Designing a nanobody against a carboxymuconolactone decarboxylase-like protein

A glutamate on a helix, flanked by aromatic and aliphatic side chains, is the landmark of this site. The target is a carboxymuconolactone decarboxylase-like domain-containing protein from the Bacteroidota/Chlorobiota group. All structures and binding effects here are computed, not measured, and may be mistaken.

Target sequence: MPESFAEHQERVREMAREKYPFIPNQIRVLNEHSPAAAETYIATMNAIEDGELAPHEREAVILAISRYNDCHYCARTHAFLGSEAGLSNDAIEAIHRGGLPEEPRLRALVQATRILLDKRGWLDREDIETLDRRSVSRTDLYEINVLIGLKIFSNYVNHVARTEVDEPITQAPNIQEMWPVVGKMKWQGEGEAPKTTYR

Starting nanobody: EVQLVESGGGVVQPGGSLRLSCAASGFTFSKHWMSWVRQAPGKGPEWVSYIQRRYGKTRYADSVKGRFTISRDNSKNTLYLQMNSLRPEDTALYYCAKPGSLSLIRNGLLSSQGTLVTVSS

Co-folded model of the target and the binder:
Amino acid sequence: MPESFAEHQERVREMAREKYPFIPNQIRVLNEHSPAAAETYIATMNAIEDGELAPHEREAVILAISRYNDCHYCARTHAFLGSEAGLSNDAIEAIHRGGLPEEPRLRALVQATRILLDKRGWLDREDIETLDRRSVSRTDLYEINVLIGLKIFSNYVNHVARTEVDEPITQAPNIQEMWPVVGKMKWQGEGEAPKTTYR
Amino acid sequence: EVQLVESGGGVVQPGGSLRLSCAASGFTFSKHWMSWVRQAPGKGPEWVSYIQRRYGKTRYADSVKGRFTISRDNSKNTLYLQMNSLRPEDTALYYCAKPGSLSLIRNGLLSSQGTLVTVSS
């Protein structure tokens, strides 16, 4: 017998409980309407965590993508996850403000992320050589591209669903310390211009 | 129910050593990166170290490099932190965490309590 929609939803809840101490609101809103989409997010995140980017490097990339796409849910949630993974408060705040972290490796990864987003992947030879000199490898670029795809998917879902940040995250002490900066990010509602420019 | 229970903390003089343990349950331990994070009195959390699930690769904060060693025993679902050459600035509440998992959320939302390390003369 094929798995029912409700049985698929329950299997996704089991996947989420193995990964998280509670089911994050982003997963809940996905699973309510598409357990296939929720499963895709969890499975892809689990797979890329086996990659070469370190946890704090991955979180810096995710923060840059989420700031670029103006996703308040992901910016706040990944401020917490970034701190948990070893990003400094200064690095998180710099990325959140659209700037660059001071640490050279993180700076290069954030720059690469923004260039990939701006050019929709159309890096020329000079771009690749410049990034390589900054120690951003082809491996890094491909893993960043996985995160770009995954976070555009989840950022846009959060825009559609108006996903609210989980109360346990908003009440965490490390987030409250950074909250004046992280919490000022406005929810982008109807009628606001898109941040992304396409050519 | 995911649980991470830290132990092995205590009071030690500068230059001393301690070994912290983290007993994990409620999830498949061997499938996850694991990390240690510490929080000194009056300060925000500071990441200490992580250990990779697949290749066993480790990484350390600059402040602890050469003094601390992270390890894991997947057959016992246990994470360890060997702390040598301890300094007063290592005084903190130490937590284990799954990176990317929200496992540091506290105040009744997680079961983890941390383990206190005090380095003083």

Numbering runs sequentially along each chain, with no antibody scheme. The landmark is target Glu84, which starts out hydrogen bonded to the backbone of binder Leu102, Ser103 and Leu104. Each design is made from and compared with the reference, the best design so far.

Is binding preserved, improved or reduced following K57R, S101D and S103E? In the binder, Lys57 has no steady partner, Ser101 grazes target Lys19, Tyr20, Pro21, Leu81 and Glu84, and the Ser103 backbone bonds to Glu84.

Prediction: Greatly reduced, so the starting design remains the reference. No reliable bound arrangement emerges. The new carboxylates may repel target Glu84, though no single substitution can be blamed.

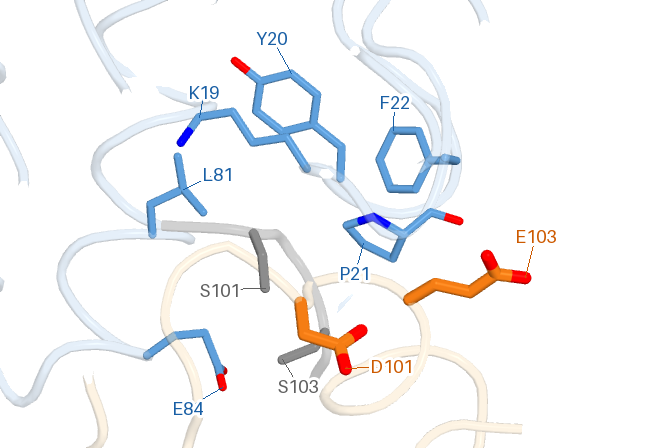
S101D and S103E near target Lys19, Tyr20 and Glu84, with old side chains gray, new ones orange and target residues blue. Throughout, dashed lines are the polar contacts of just the one model drawn; the text counts only contacts that most of the models share.

Would S101E, L104G and R106K disrupt binding? Binder Ser101 only brushes the target, Leu104 meets target Glu84 through packing and a backbone bond, and binder Arg106 has no lasting contact.

Prediction: Yes, binding weakens, and the reference stands. Binder Glu101 forms a salt bridge with target Lys19 but lies near target Glu49, while binder Gly104 keeps only the backbone bond. Repulsion between the glutamates, or the lost leucine packing, may outweigh the bridge.

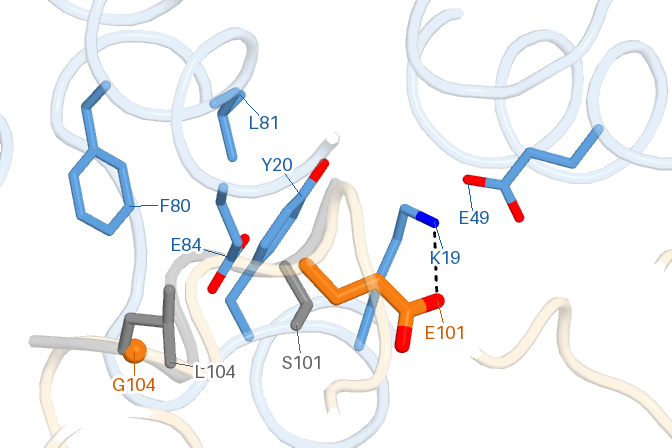
S101E and L104G near target Lys19, Glu49 and Glu84.

Would ordering W33Y, T58P and I105L give me a better binder? Binder Trp33 bonds to the target Glu49 backbone and rests on Pro55. Binder Thr58 makes no steady contact, and Ile105 nestles among target Phe22, Phe80, Pro168 and Ile169.

Prediction: No, an equivalent binder, which is not adopted. Binder Tyr33 lies against target Glu49 and Pro55 and bonds to the Gly51 backbone. Binder Leu105 keeps the isoleucine's partners, suggesting that this hydrophobic patch accepts either aliphatic shape.

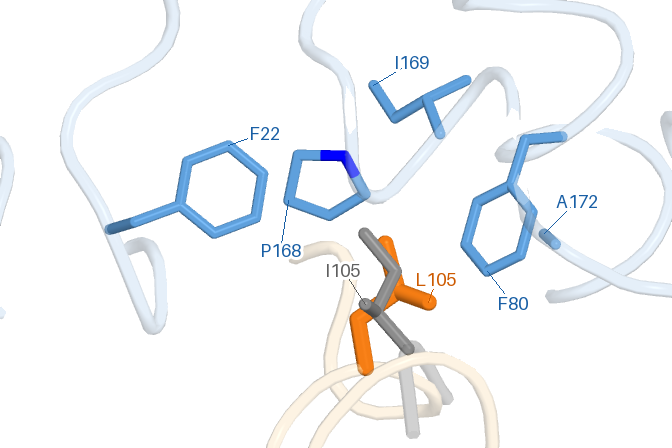
I105L among target Phe22, Phe80, Pro168 and Ile169.

Is there any binding benefit from L102K? Binder Leu102 sits among target Tyr20, Pro21, Phe22, Phe80, Leu81 and Ile169, with its backbone bonded to Glu84.

Prediction: None. It is a severe liability, and leucine stays. The nanobody can no longer be placed with confidence, probably because burying a charge among nonpolar side chains is costly.

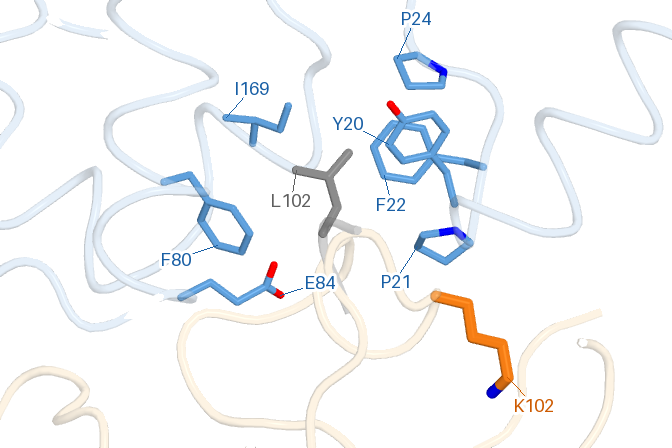
L102K, overlaid on the reference pose, near target Tyr20, Phe22, Phe80 and Ile169.

Do T28K, S101E and I105Y preserve, improve or reduce binding? Binder Thr28 skims target Glu18, binder Ser101 skims the surface around target Lys19, and binder Ile105 occupies the hydrophobic patch.

Prediction: They reduce it sharply and are dropped. Binder Lys28 and Tyr105 find no steady partners, and Glu101 makes only glancing contact. Vacating the patch is a plausible cause, though these substitutions cannot be separated.

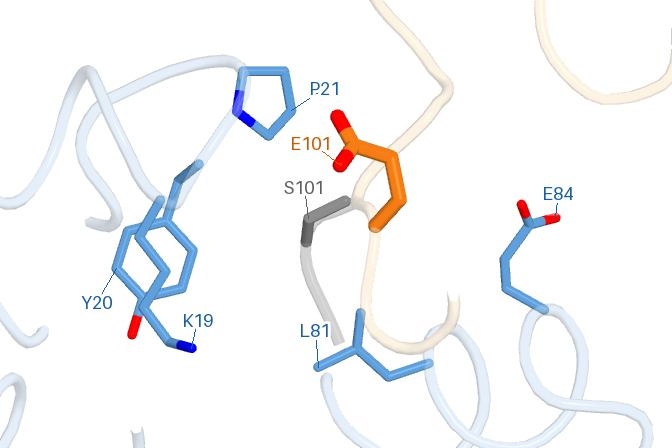
S101E near target Lys19, Pro21, Leu81 and Glu84.

Would G100K disrupt binding? Binder Gly100 lies just within reach of target Lys19, Tyr20, Glu59, Leu81 and Glu84.

Prediction: Yes, severely, and the reference is unchanged. There is no trustworthy complex to inspect. A positive charge may sit poorly beside target Lys19 and Leu81, despite the nearby acids.

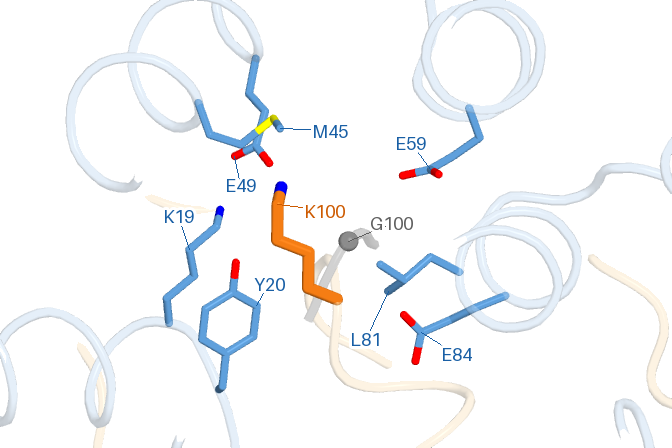
G100K, overlaid on the reference pose, near target Lys19, Tyr20, Glu59 and Leu81.

Would R106K alone give me a better binder? Binder Arg106 has no persistent contact with the target.

Prediction: No, an equivalent one, so arginine stays. Lysine is just as unengaged, which suggests that the earlier loss with S101E, L104G and R106K comes from the other substitutions.

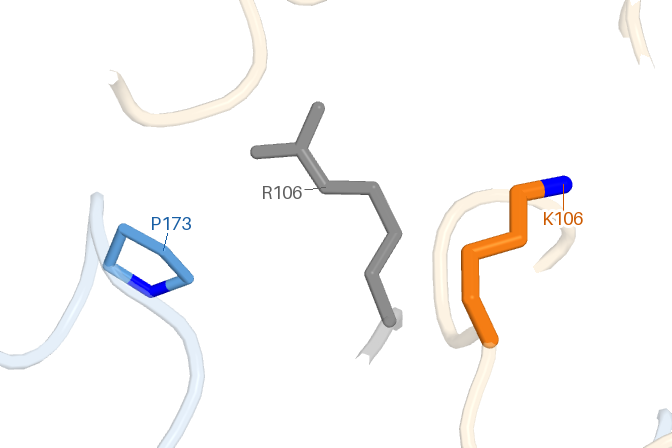
R106K with target Pro173.

Is anything gained from R53K, P99W and R106V? Binder Arg53 presses against target Asp50 in a salt bridge, binder Pro99 rests on target Pro55, and binder Arg106 is free.

Prediction: Nothing. The set is a major liability and is discarded. Binder Lys53 keeps the bridge without the packing, and Val106 grazes target Pro168. Binder Trp99 spreads across target Glu49, Pro55, Glu59 and Ala85, while binder Ile105 loses target Phe22. The bulky ring may distort the binding loop, but the contacts do not clearly explain so large a loss.

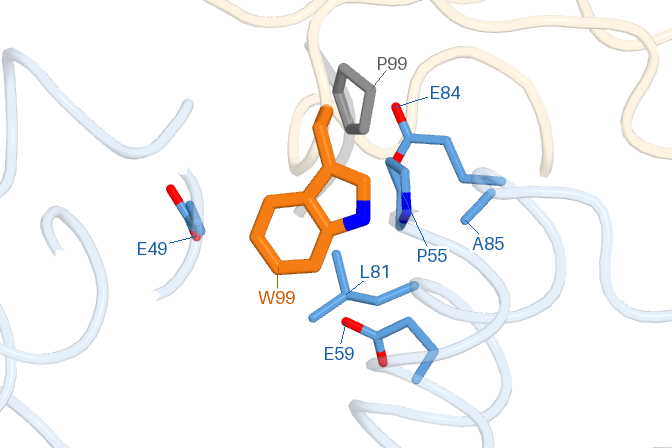
P99W near target Glu49, Pro55, Glu59 and Ala85.

Is binding preserved, improved or reduced following S101K? Binder Ser101 lightly touches target Lys19, Tyr20, Pro21, Leu81 and Glu84.

Prediction: Greatly reduced, so serine stays. Binder Lys101 lies against target Lys19 and the nanobody shifts. Binder Arg106 gains a salt bridge to target Glu84, but binder Leu102 loses target Pro21 and Phe22. The longer side chain seems to pry the loop out of its hydrophobic seat.

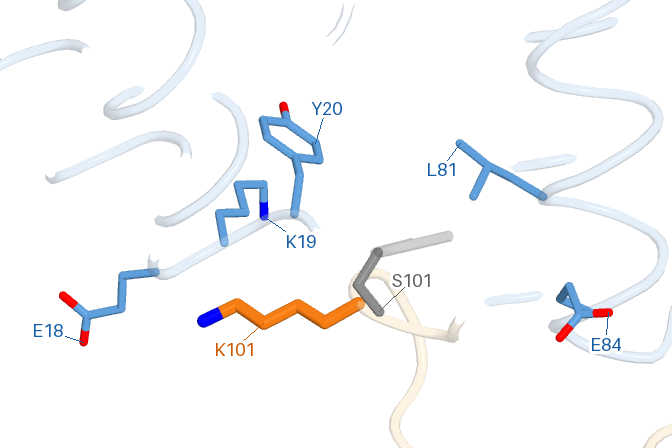
S101K near target Lys19, Tyr20 and Glu84.

Would H32N, W33Y and G100N disrupt binding? Binder His32 has no steady partner, Trp33 meets target Glu49 and Pro55, and binder Gly100 hovers near target Tyr20 and Glu84.

Prediction: No, they enhance binding, and this design becomes the reference. Binder Asn32 stays free, Tyr33 lies against target Glu49 and Pro55 and bonds to Arg58, and binder Asn100 rests on target Tyr20 with a backbone bond to Glu84. The nanobody shifts, bringing its Val37, Gln52 and Lys57 to target Gly86, Gly51 and Glu52, respectively, while its Leu102 loses target Ile169. W33Y also appears in a neutral design, so G100N is a plausible contributor, but it is not isolated.

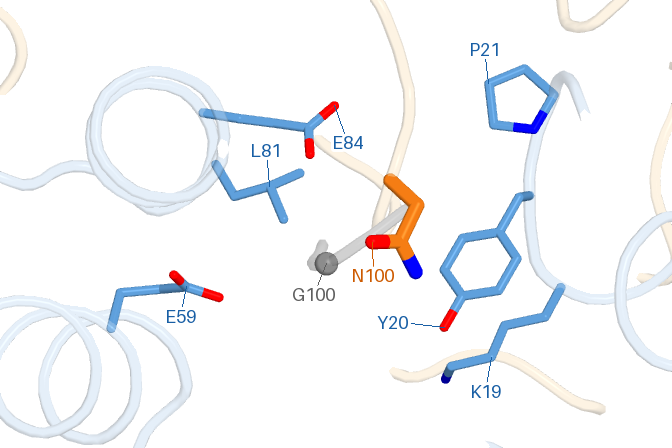
G100N near target Lys19, Tyr20, Leu81 and Glu84.

Would ordering L102K on this new reference give me a better binder? Binder Leu102 now leans on target Phe80.

Prediction: No, a far worse binder, and leucine is retained. Binder Lys102 touches target Pro21 instead, and binder Ser101 loses a hydrogen bond to target Glu84. In both backgrounds, this position appears to need a nonpolar side chain.

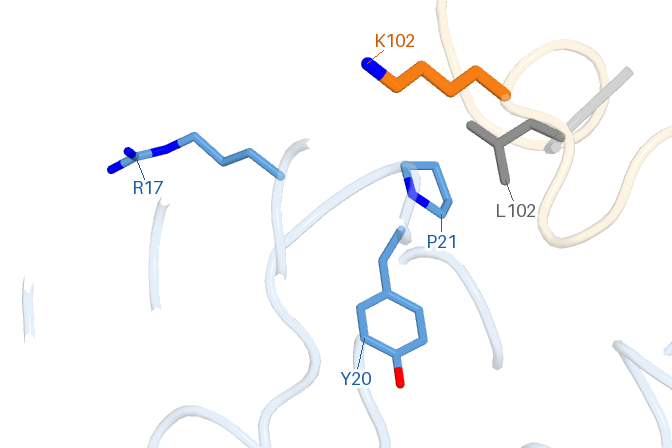
L102K near target Arg17, Tyr20 and Pro21, with the old binder overlaid on the new pose.

Is there any benefit from S101I? Binder Ser101 now hydrogen bonds to target Glu84 through both backbone and hydroxyl.

Prediction: None. It is a liability and is left behind. Binder Ile101 hardly reaches target Glu84, although binder Ser103 picks up a bond to it. Isoleucine has no hydroxyl, and its branching probably hinders the backbone's approach.

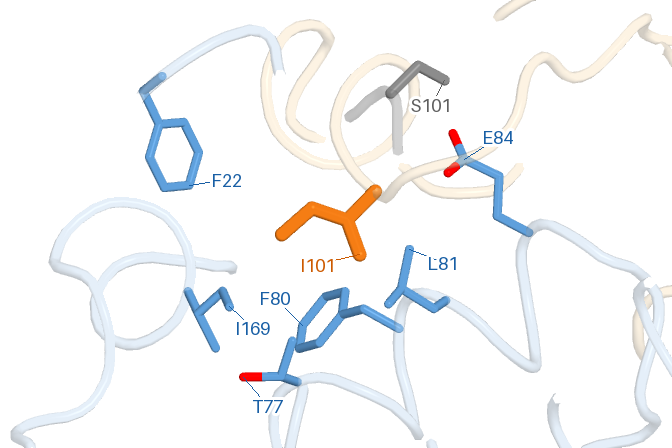
S101I near target Phe80, Leu81 and Glu84.

Does R106L preserve, improve or reduce binding? Binder Arg106 only grazes target Pro173.

Prediction: Binding is preserved, and the reference stands. Binder Leu106 has no steady partner. Binder Trp47 gains target Ala54 while binder Ile105 loses target Ala172. Position 106 appears to contribute little.

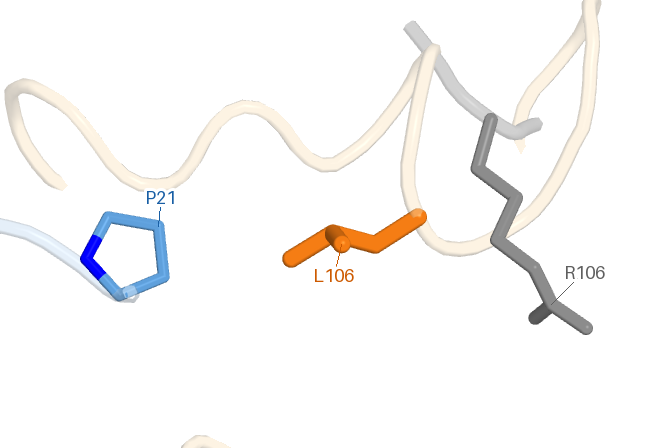
R106L with target Pro21, the old binder overlaid on the new pose.

Would N100Y disrupt binding? Binder Asn100 rests on target Tyr20 and bonds through its backbone to Glu84.

Prediction: No, it enhances binding and joins the reference. Binder Tyr100 keeps the backbone bond, fits against target Lys19, Tyr20, Glu49 and Leu81, and hydrogen bonds to Glu49. Binder Leu109 also reaches target Met178. Tyrosine likely suits this mixed pocket because its ring covers nonpolar surface while its hydroxyl reaches the acid.

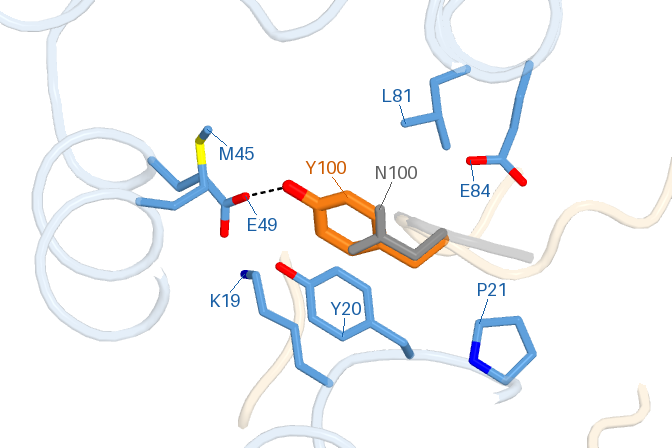
N100Y among target Lys19, Tyr20, Glu49 and Leu81.

Would R59H, S101R and I105W give me a better binder? Binder Arg59 bonds to the target Glu52 backbone and pairs with Glu57, close to the like charge of target Arg105. Binder Ser101 holds target Glu84, and binder Ile105 contacts target Phe80, Pro168, Ile169 and Ala172.

Prediction: No, a much worse one, which is set aside. Binder His59 keeps target Glu52 but loses the salt bridge. Binder Arg101 gives up the bonds to target Glu84, and binder Trp105 leaves the patch for target Pro173. Oversized loop residues may be responsible, though any of these losses could matter.

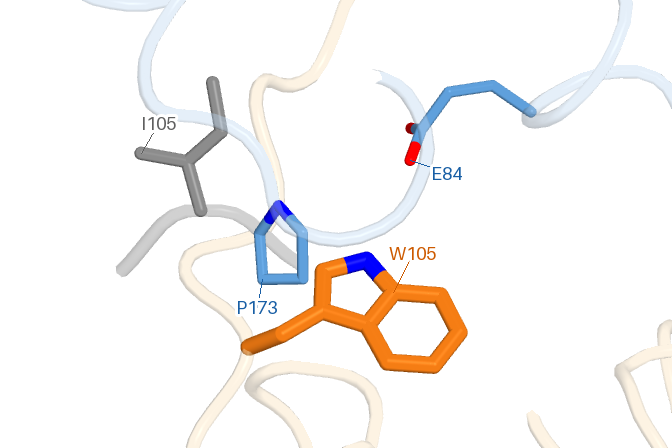
I105W near target Glu84 and Pro173, with the old binder overlaid on the new pose.

Does R54N bring any benefit? Binder Arg54 forms a salt bridge with target Asp50.

Prediction: No benefit and no harm, so arginine stays. Binder Asn54 makes no steady contact. The bridge seems dispensable, perhaps because binder Arg53 also pairs with target Asp50.

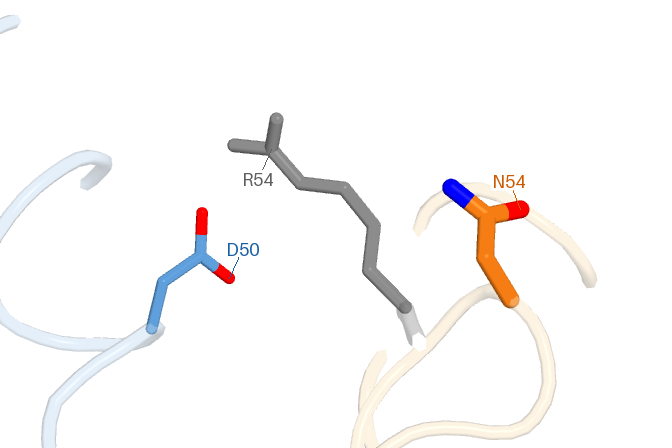
R54N with target Asp50.

Is binding preserved, improved or reduced following Y100H? Binder Tyr100 fills the pocket of target Lys19, Tyr20, Glu49 and Leu81, bonding to Glu49 and Glu84.

Prediction: Greatly reduced, so tyrosine is kept. Binder His100 still touches target Lys19 and Tyr20 and bonds to Glu49, but loses Leu81 and the backbone bond to Glu84. The smaller, more polar ring probably fills the pocket too poorly for the Glu49 bond to compensate.

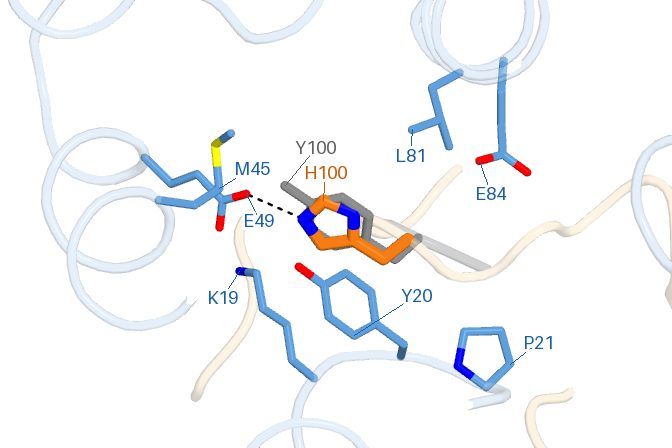
Y100H among target Lys19, Tyr20, Glu49 and Leu81.

Would Y33N, K57V and Y100R disrupt binding? Binder Tyr33 contacts target Glu49, Pro55 and Arg58, binder Lys57 pairs with target Glu52, and binder Tyr100 occupies its pocket.

Prediction: Yes, severely, and none is kept. Binder Asn33 makes only a bond to the target Glu49 backbone, and binder Val57 loses contact. Binder Arg100 bridges to target Glu49 and Glu59 but approaches the positive Lys19, while binder Ser101 releases target Glu84. The new salt bridges apparently cannot repay the combined losses.

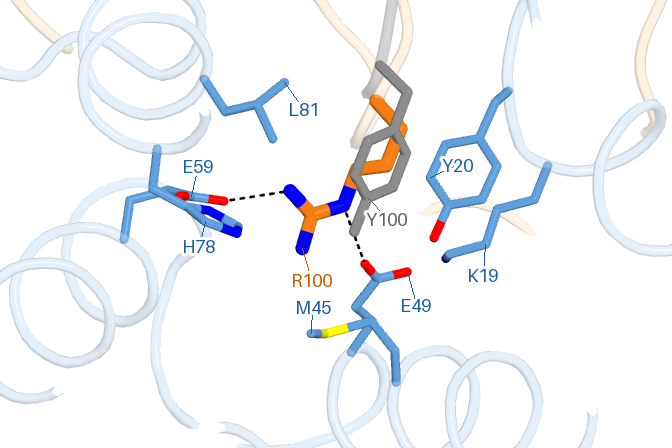
Y100R near target Lys19, Glu49, Glu59 and Leu81.

The best design overall carries H32N, W33Y and G100Y, the last reached by way of asparagine. It is predicted to bind far better than the start, with a confidently modelled interface.

Final sequence: EVQLVESGGGVVQPGGSLRLSCAASGFTFSKNYMSWVRQAPGKGPEWVSYIQRRYGKTRYADSVKGRFTISRDNSKNTLYLQMNSLRPEDTALYYCAKPYSLSLIRNGLLSSQGTLVTVSS

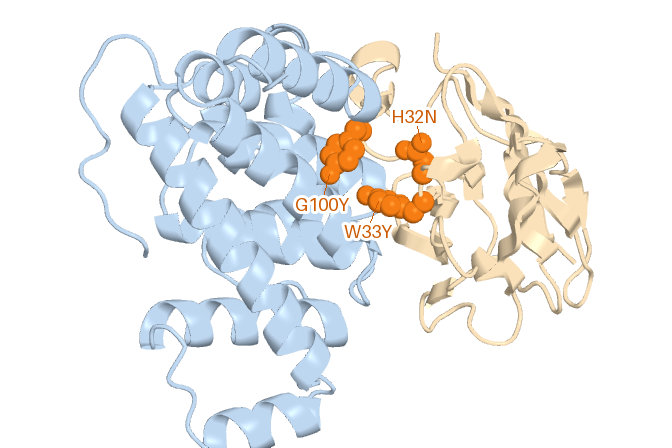
The final complex, with the target pale blue, the binder pale orange and the side chains changed by H32N, W33Y and G100Y as orange spheres.

What does this target want from a binder? The predictions favor a loop whose backbone bonds to target Glu84 at binder positions 100 to 102. Within it they favor tyrosine at 100 for the pocket by target Tyr20 and Glu49, a small serine at 101, leucine at 102 against target Pro21, Phe22 and Leu81, and isoleucine or leucine at 105 for the patch around target Phe80. Binder Tyr33 and Tyr50 cover target Pro55, and binder Arg53, Lys57 and Arg59 pair with target acids, though their separate value is untested. Binder positions 54 and 106 tolerate the single substitutions tried.

The predictions disfavor positive charge at binder positions 100 and 102, larger side chains at 101 and, on the evidence of combined substitutions only, big aromatics at 99 and 105. They give little reward to a new salt bridge that comes at the cost of hydrophobic packing or the bonds to target Glu84.